The starting design is an antibody Fv directed against UPF0251 protein US69_C0009G0017, from Bacteria candidate phyla, whose sequence here may represent a single domain.

Target: MVRPKKPRIMQGCPQAVFFKPQGIPLRLLEEITILPDEFEAIRLYDVLEYDQKQAAATMNISQPTFARLIQRAHQKVGAALILGKAIKIEQTLE

Starting design: VH: EVQLQQSGAELVKPGASVKLSCTASGFTFTDFQMHWVKQRPEQGLEWIGRINPKTGKTKYDPKFQGKATITADTSSNSAYLQLSSLTSEDTAVYYCSRVGTTGALDYWGQGTLVTVSA VL: DIQMTQSPSSLSASLGGKVTITCKASQDIFNVLAWYQHKPGKGPRLLIHYASKLQPGIPSRFSGSGSGRDYSFSISNLEPEDIATYYCLQNFILLTFGGGTKLEIK

Predicted structure:
């Protein structure tokens, strides 16, 4: 048997990398894209609650670079919520 | 060389409390979150919670809310796990570990056996 | 809450052989998964982080792969020191261990 396609059972949002407001038709829905580094910054800082020094070290970047990255990520998430836009989380390519 | 040295085995009675220690060396203690993990006899590993030693901020698995209290003392480079109202279900080996720059639990203590016996 | 389903719960294999252990997450964990070796009387030892990145000092006969929800860990050229229990751990949100796999060499 060849390698199967990804499981169909979860195909409503296949990788949970797309968040959309309810009640807006897909053809009218604008997107904000969270890049892989922005997603990681949110995970480390907002979910795992690392301080910026440890989060930056974990990403192998400077603390000032991390500060700008997380600020940009927060602006995107906030804009999506306020403006009713979908959030797409872009995955790292192999 | 990174080391986490844990306190010795404890034999305690039901209903009592116990406080376990984990002393760090070979790294800047305040730069890394410290975690505690439980392993009951012949069972797998369970995450208990974590502390940021710099800020004192903690987070616990809901199963351990009210059972476990994690503290840290930056002057002695030590993290502590206090377990209260002990029962036979608390009999386990308890490990401390840190989250390293890889984002994983990279160094672990040797474990402390707590035995709760009437 | 993310559940980790690790299979199999036990394995028996021959010296020099190869074994593969799997972990399935209840949701995407974006490769934030580590593999550990645990021997009695010692703390767990980190082998692989971020699904596939080998820790310094760990022999290359250990490997990991996977993405999304599905992850695999393999040991080739089995040696007697590989007798241990192996765990996966996700650190995407909180920490959840797989149930563990006891490896015996016959």

Heavy- and light-chain residues carry the prefixes H: and L:, target residues carry none, and numbering is sequential along each chain. All structures are computed, and each outcome reflects a prediction about the interface, with no affinity measured.

The Fv sits on a largely helical surface. On the light-chain side, L:F92 rests against F39 and R43, L:V32 against R43 and L:I93 against V47, while L:N91 makes a backbone hydrogen bond with R43. The heavy chain covers the adjoining loop and helix. H:Q33 and H:R50 hydrogen-bond to the L48 backbone, H:Q33 and H:V99 pack on Y50, and H:T101 meets A57. Salt bridges join H:R50 to E49, H:K54 to D51 and H:D31 to K53.

## Trial 1: H:N52R, H:T101M, L:V32T

Together, H:N52R, H:T101M and L:V32T are predicted to be damaging. H:N52 originally grazes E49 and D51, H:T101 packs on A57, and L:V32 on R43. Arginine might seem suited to the acidic pair, but the variant has no reliable pose, so the cause cannot be traced.

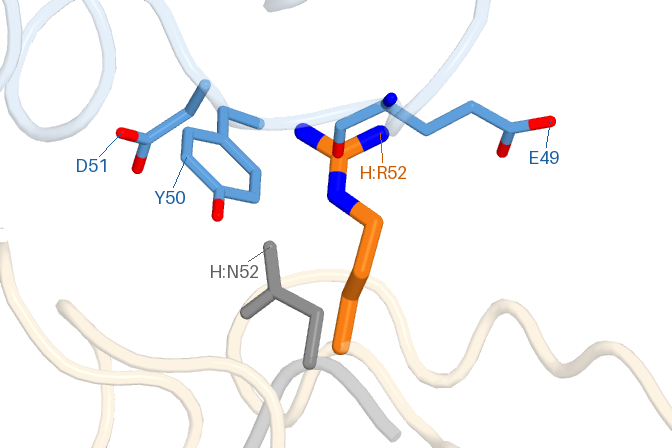
H:N52R beside E49, Y50 and D51, with the old side chain gray, the new one orange and target residues blue. Only one of the repeated predictions is pictured each time, with dashes for its possible hydrogen bonds; a bond that most other predictions lack is treated as absent in the text.

## Trial 2: H:G100S, H:T101S, L:L94M

The prediction for H:G100S, H:T101S and L:L94M is that they are damaging. H:G100 lies at the edge of Q54 and T58, and L:L94 only brushes L48. The variant cannot be placed confidently. Serine may restrict CDR-H3 where it replaces glycine, or offer A57 less surface where it replaces threonine.

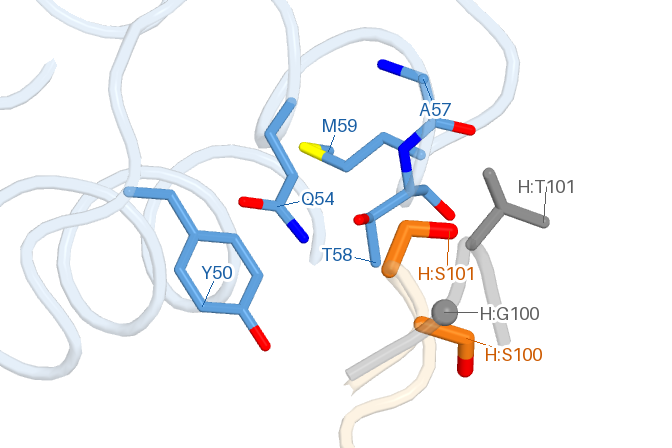
H:T101S and H:G100S, laid onto the earlier pose, with Y50, Q54, A57, T58 and M59.

## Trial 3: H:V99Y, L:F92Q

Pairing H:V99Y with L:F92Q is also predicted to be damaging. A much larger side chain replaces the valine against Y50, and a polar amide replaces the ring against F39 and R43. Either could disturb packing, but no dependable pose emerges to distinguish them.

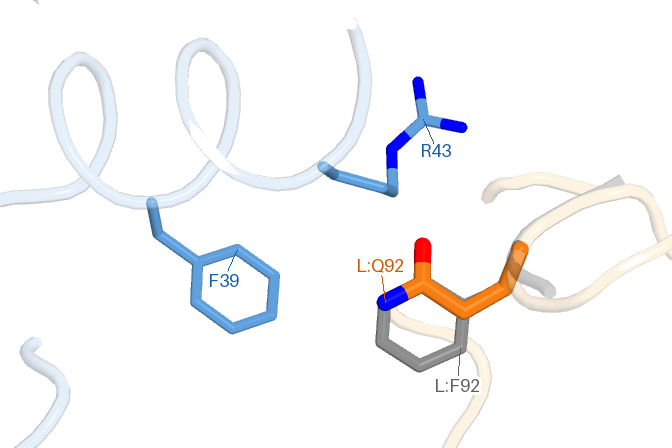
L:F92Q, overlaid on the earlier pose, beside F39 and R43.

## Trial 4: H:K57R, H:G103D

H:K57R and H:G103D are predicted to be strongly advantageous. H:K57 has no stable target contact, whereas arginine forms a salt bridge with E49. H:G103 only skirts Y50 and T58, whereas aspartate bridges to R43, hydrogen-bonds to Y50 and packs on T58. Elsewhere, L:F30 gains packing on P14.

The new charge pairs plausibly outweigh the aspartate's closeness to the similarly charged E40, although their separate shares are unknown. Both substitutions enter the working design.

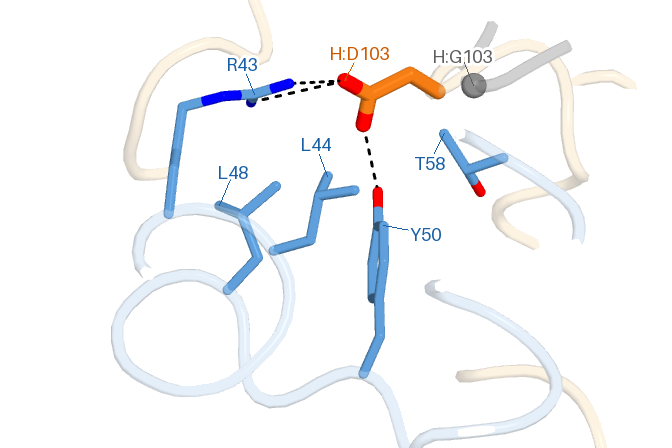
H:G103D among R43, L44, L48, Y50 and T58.

## Trial 5: H:F32V, H:K54L, L:V32T

Against this new working design, H:F32V, H:K54L and L:V32T are predicted to be severely damaging. H:F32 and L:V32 now make only marginal contact, with Q54 and R43 respectively, while H:K54 pairs with D51. Leucine offers that carboxylate neither charge nor a side-chain hydrogen bond, which may help explain why no convincing pose is found.

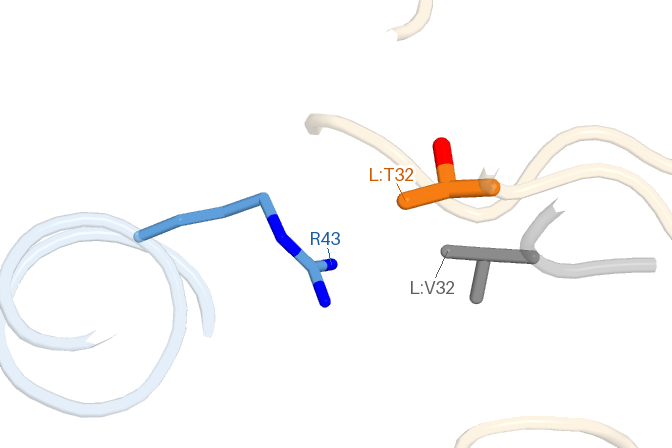
L:V32T next to R43.

## Trial 6: H:F32Y, L:L94W

H:F32Y with L:L94W is predicted to be tolerated, leaving the design about level. Tyrosine grazes Q54 just as phenylalanine does. Tryptophan gives up leucine's faint contact with L48, and L:F30 leaves P14. These peripheral contacts apparently matter little, and neither substitution is kept.

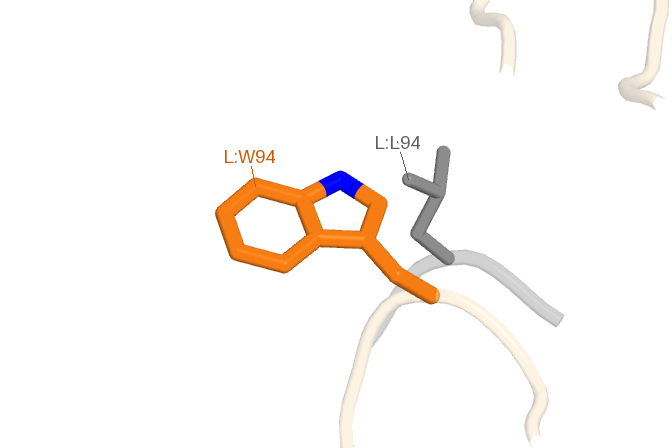
L:L94W, with no target residue near enough to be drawn.

## Trial 7: H:D103W, L:N91Q, L:F92I

The combination of H:D103W, L:N91Q and L:F92I is predicted to be highly damaging. All the replaced residues engage R43, and in the working design H:D103 and L:N91 also hydrogen-bond to Y50. Removing the charge, lengthening the amide and losing the L:F92 ring probably disrupts this cluster, though the variant's pose is too uncertain to show how.

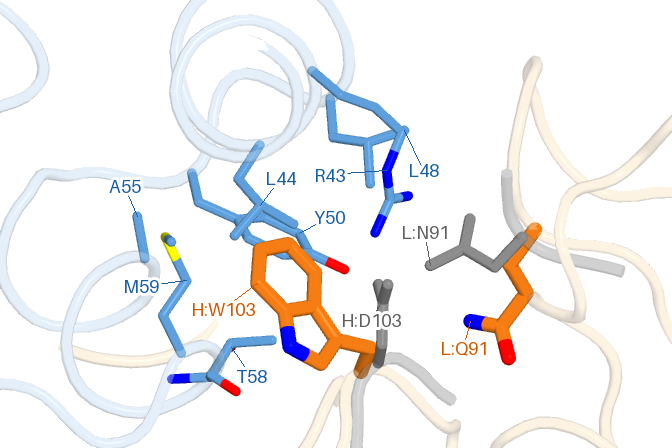
H:D103W and L:N91Q, laid onto the earlier pose, with R43, L44, L48, Y50, A55, T58 and M59.

## Trial 8: H:Q33M, L:Y50H, L:I93P

A strongly damaging effect is predicted for H:Q33M, L:Y50H and L:I93P. H:Q33 hydrogen-bonds to the backbone of L48 and E49, a role methionine is poorly equipped to fill. Proline could reshape CDR-L3 where L:I93 packs on V47, while L:Y50 has only slight contact with T58 to lose. Without a reliable pose, these remain inferences.

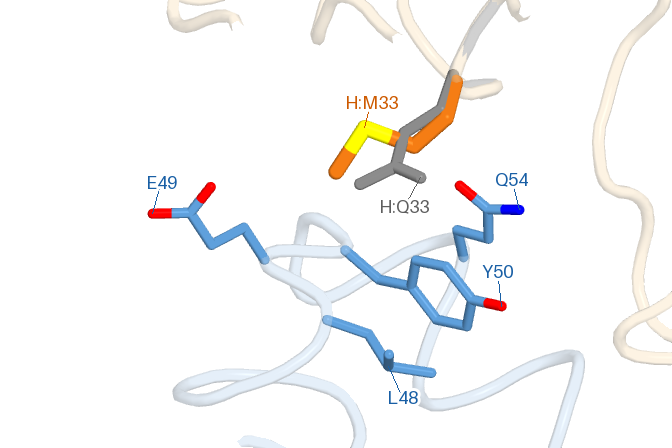
H:Q33M, overlaid on the earlier pose, beside L48, E49, Y50 and Q54.

## Trial 9: H:R57H, H:D103M, L:F92Q

H:R57H, H:D103M and L:F92Q are predicted to be severely damaging. Mostly neutral histidine and uncharged methionine replace the salt-bridge partners of E49 and R43, and the ring against F39 is removed. The variant has no trustworthy placement, consistent with the loss of several anchors at once.

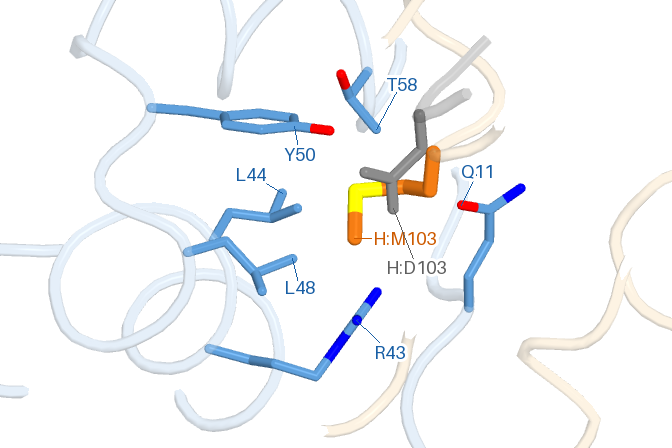
H:D103M with Q11, R43, L44, L48, Y50 and T58.

## Trial 10: H:R50Q, H:R57Y

Introducing H:R50Q and H:R57Y is predicted to be very damaging. Both arginines form salt bridges with E49. Tyrosine still packs on and hydrogen-bonds to E49, but glutamine merely brushes L48, losing the bond to its backbone. L:F92 also loses its backbone hydrogen bond with R43, while H:K59 gains a bond to the V47 backbone. Neutral contacts appear to be a poor replacement for positive charge around E49.

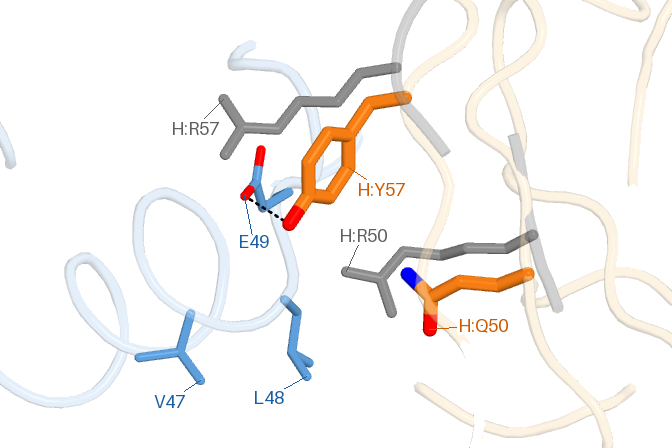
H:R50Q and H:R57Y beside V47, L48 and E49.

## Trial 11: H:K54N, H:V99I, L:F30R

Taken together, H:K54N, H:V99I and L:F30R are predicted to be advantageous. H:N54 hydrogen-bonds to D51 in place of lysine's salt bridge, and H:N52 gains a bond to the same residue. H:I99 keeps valine's packing on Y50 and backbone hydrogen bond with Q54. L:R30 packs on F39, whereas phenylalanine lies against P14.

D51 thus seems well served by neutral donors, although the gain cannot be assigned to one change. All three substitutions pass into the working design.

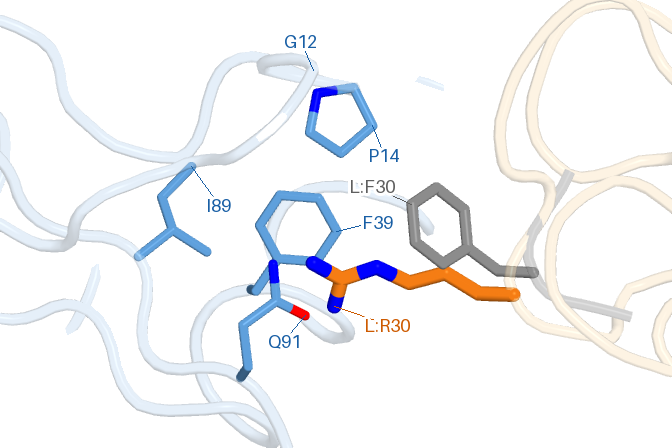
L:F30R near G12, P14, F39, I89 and Q91.

## Trial 12: H:Q33T, L:I93L, L:L94F

H:Q33T, L:I93L and L:L94F are predicted to be damaging. Threonine makes a backbone hydrogen bond with Q54 but loses glutamine's packing on Y50 and its bonds to the L48 and E49 backbone. L:L93 remains against V47, L:F94 joins it, and H:N52 gains a bond to the E49 backbone. These additions apparently fail to offset the shorter reach at H:33.

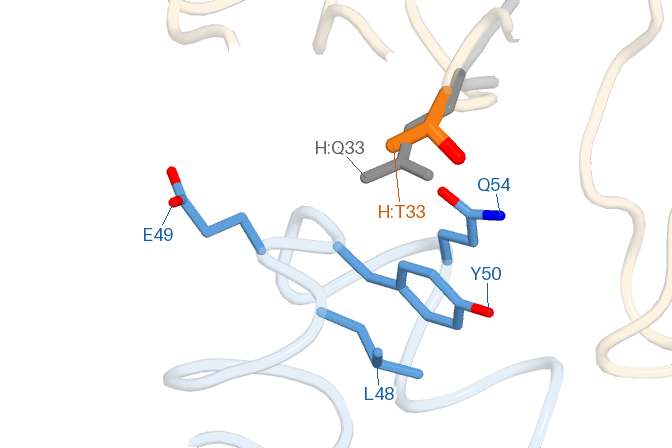
H:Q33T with L48, E49, Y50 and Q54.

## Trial 13: H:I99V, H:D103F, L:L94V

For H:I99V, H:D103F and L:L94V, the predicted effect is strongly damaging, and no confident placement results. Valine at H:99 packs on Y50 in earlier designs, and L:L94 hardly reaches L48. Suspicion therefore falls on phenylalanine at H:103, which cannot reproduce aspartate's polar bonds to R43 and Y50.

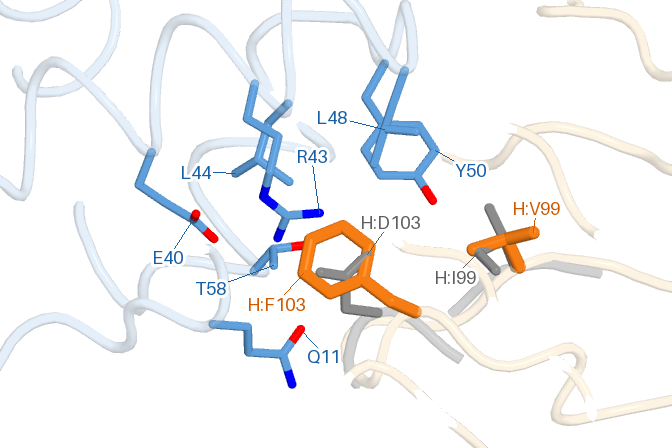
H:D103F and H:I99V with Q11, E40, R43, L44, L48, Y50 and T58.

## Trial 14: H:T101H, H:D103W

The pair H:T101H and H:D103W is predicted to be highly damaging. Rings replace compact side chains that pack on A57 and T58, and the salt bridge to R43 is no longer possible. Crowding and lost charge are both plausible causes, but the pose is too uncertain to separate them.

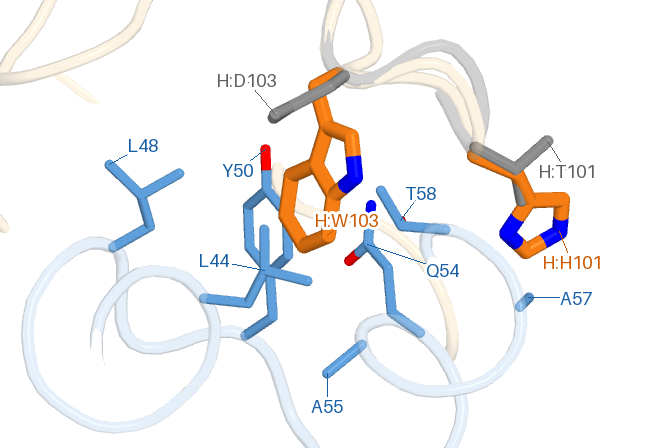
H:D103W and H:T101H, laid onto the earlier pose, with L44, L48, Y50, Q54, A55, A57 and T58.

## Trial 15: H:I99V, H:G100F, L:I93L

Combining H:I99V, H:G100F and L:I93L is predicted to be severely damaging. Valine preserves the contacts with Y50 and Q54, but H:F100 only grazes T58 and L:L93 loosens from V47. Although H:F32 and H:Q33 gain contacts with Q54, H:N52 and H:N54 both lose their hydrogen bonds to D51. Bulk in place of glycine may shift the heavy chain across the site.

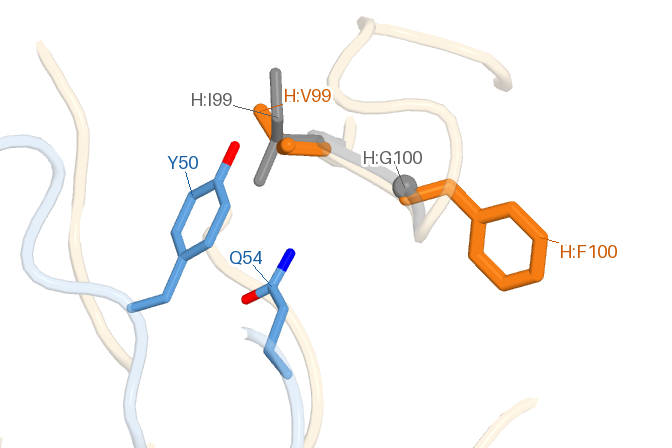
H:I99V and H:G100F beside Y50 and Q54.

## Trial 16: H:F32L, H:I99T, L:D28W

H:F32L, H:I99T and L:D28W are predicted to be damaging. Leucine packs more closely on Q54 than phenylalanine does, and threonine retains the contacts with Y50 and Q54. L:W28 packs on P14, whereas aspartate only skims Q15, and L:R30 gains a salt bridge with E40. These contacts do not explain the decline.

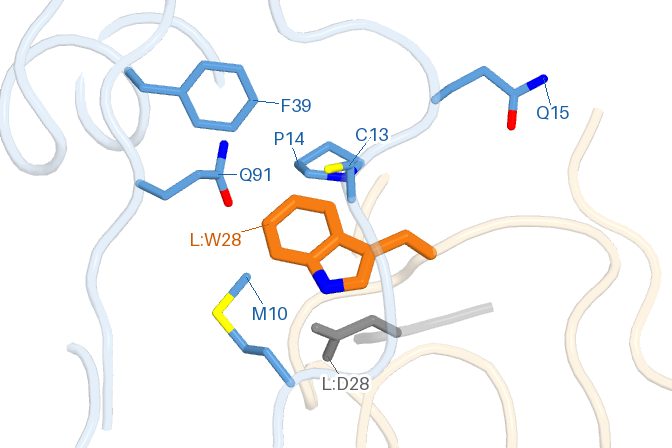
L:D28W near M10, C13, P14, Q15, F39 and Q91.

## Trial 17: H:T55S, L:N91Y

H:T55S together with L:N91Y is predicted to be strongly damaging. H:T55 is barely in reach of D51, whereas L:N91 bonds to both R43 and Y50. A bulky ring in place of that small amide is the likelier cause, although no reliable pose supports the inference.

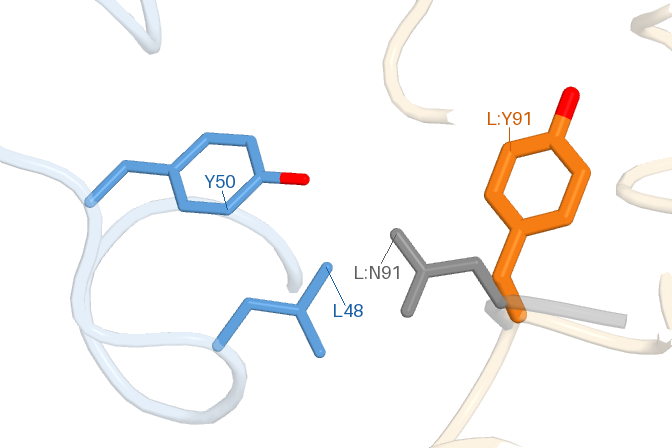
L:N91Y beside L48 and Y50.

## The final design and the target's preferences

The best design overall comes from trial 11 and carries H:K54N, H:K57R, H:V99I, H:G103D and L:F30R. It is predicted to be far better than the start, with moderate confidence in its interface.

Final design: VH: EVQLQQSGAELVKPGASVKLSCTASGFTFTDFQMHWVKQRPEQGLEWIGRINPNTGRTKYDPKFQGKATITADTSSNSAYLQLSSLTSEDTAVYYCSRIGTTDALDYWGQGTLVTVSA VL: DIQMTQSPSSLSASLGGKVTITCKASQDIRNVLAWYQHKPGKGPRLLIHYASKLQPGIPSRFSGSGSGRDYSFSISNLEPEDIATYYCLQNFILLTFGGGTKLEIK

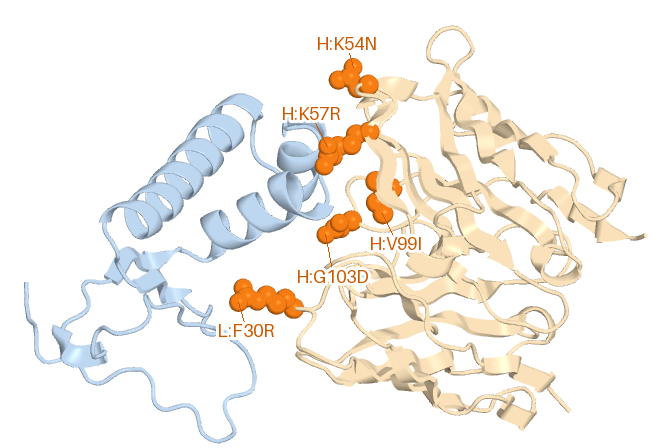
The final complex, with the target pale blue, the binder pale orange and side chains that differ from the start as orange spheres.

Because substitutions are always tested in groups, preferences at single positions are inferred. The predictions favor complementary charge: aspartate at H:103 for R43, and arginines at H:50 and H:57 for E49. H:D31 pairs with K53 but is never varied. They also favor amides of suitable reach, with H:Q33 on the backbone of L48 and E49, L:N91 at Y50, and H:N52 and H:N54 at D51.

For packing, they favor an aromatic ring at L:92 against F39 and R43, with L:R30 also meeting F39, isoleucine at L:93 against V47, a branched aliphatic residue at H:99 against Y50, and threonine at H:101 against A57. They disfavor large hydrophobic residues at H:103, replacing glycine at H:100, enlarging L:N91 and stripping positive charge from around E49. Extra contacts at the rim do not by themselves improve the prediction, which appears to rest on the polar network around R43, E49, Y50 and D51.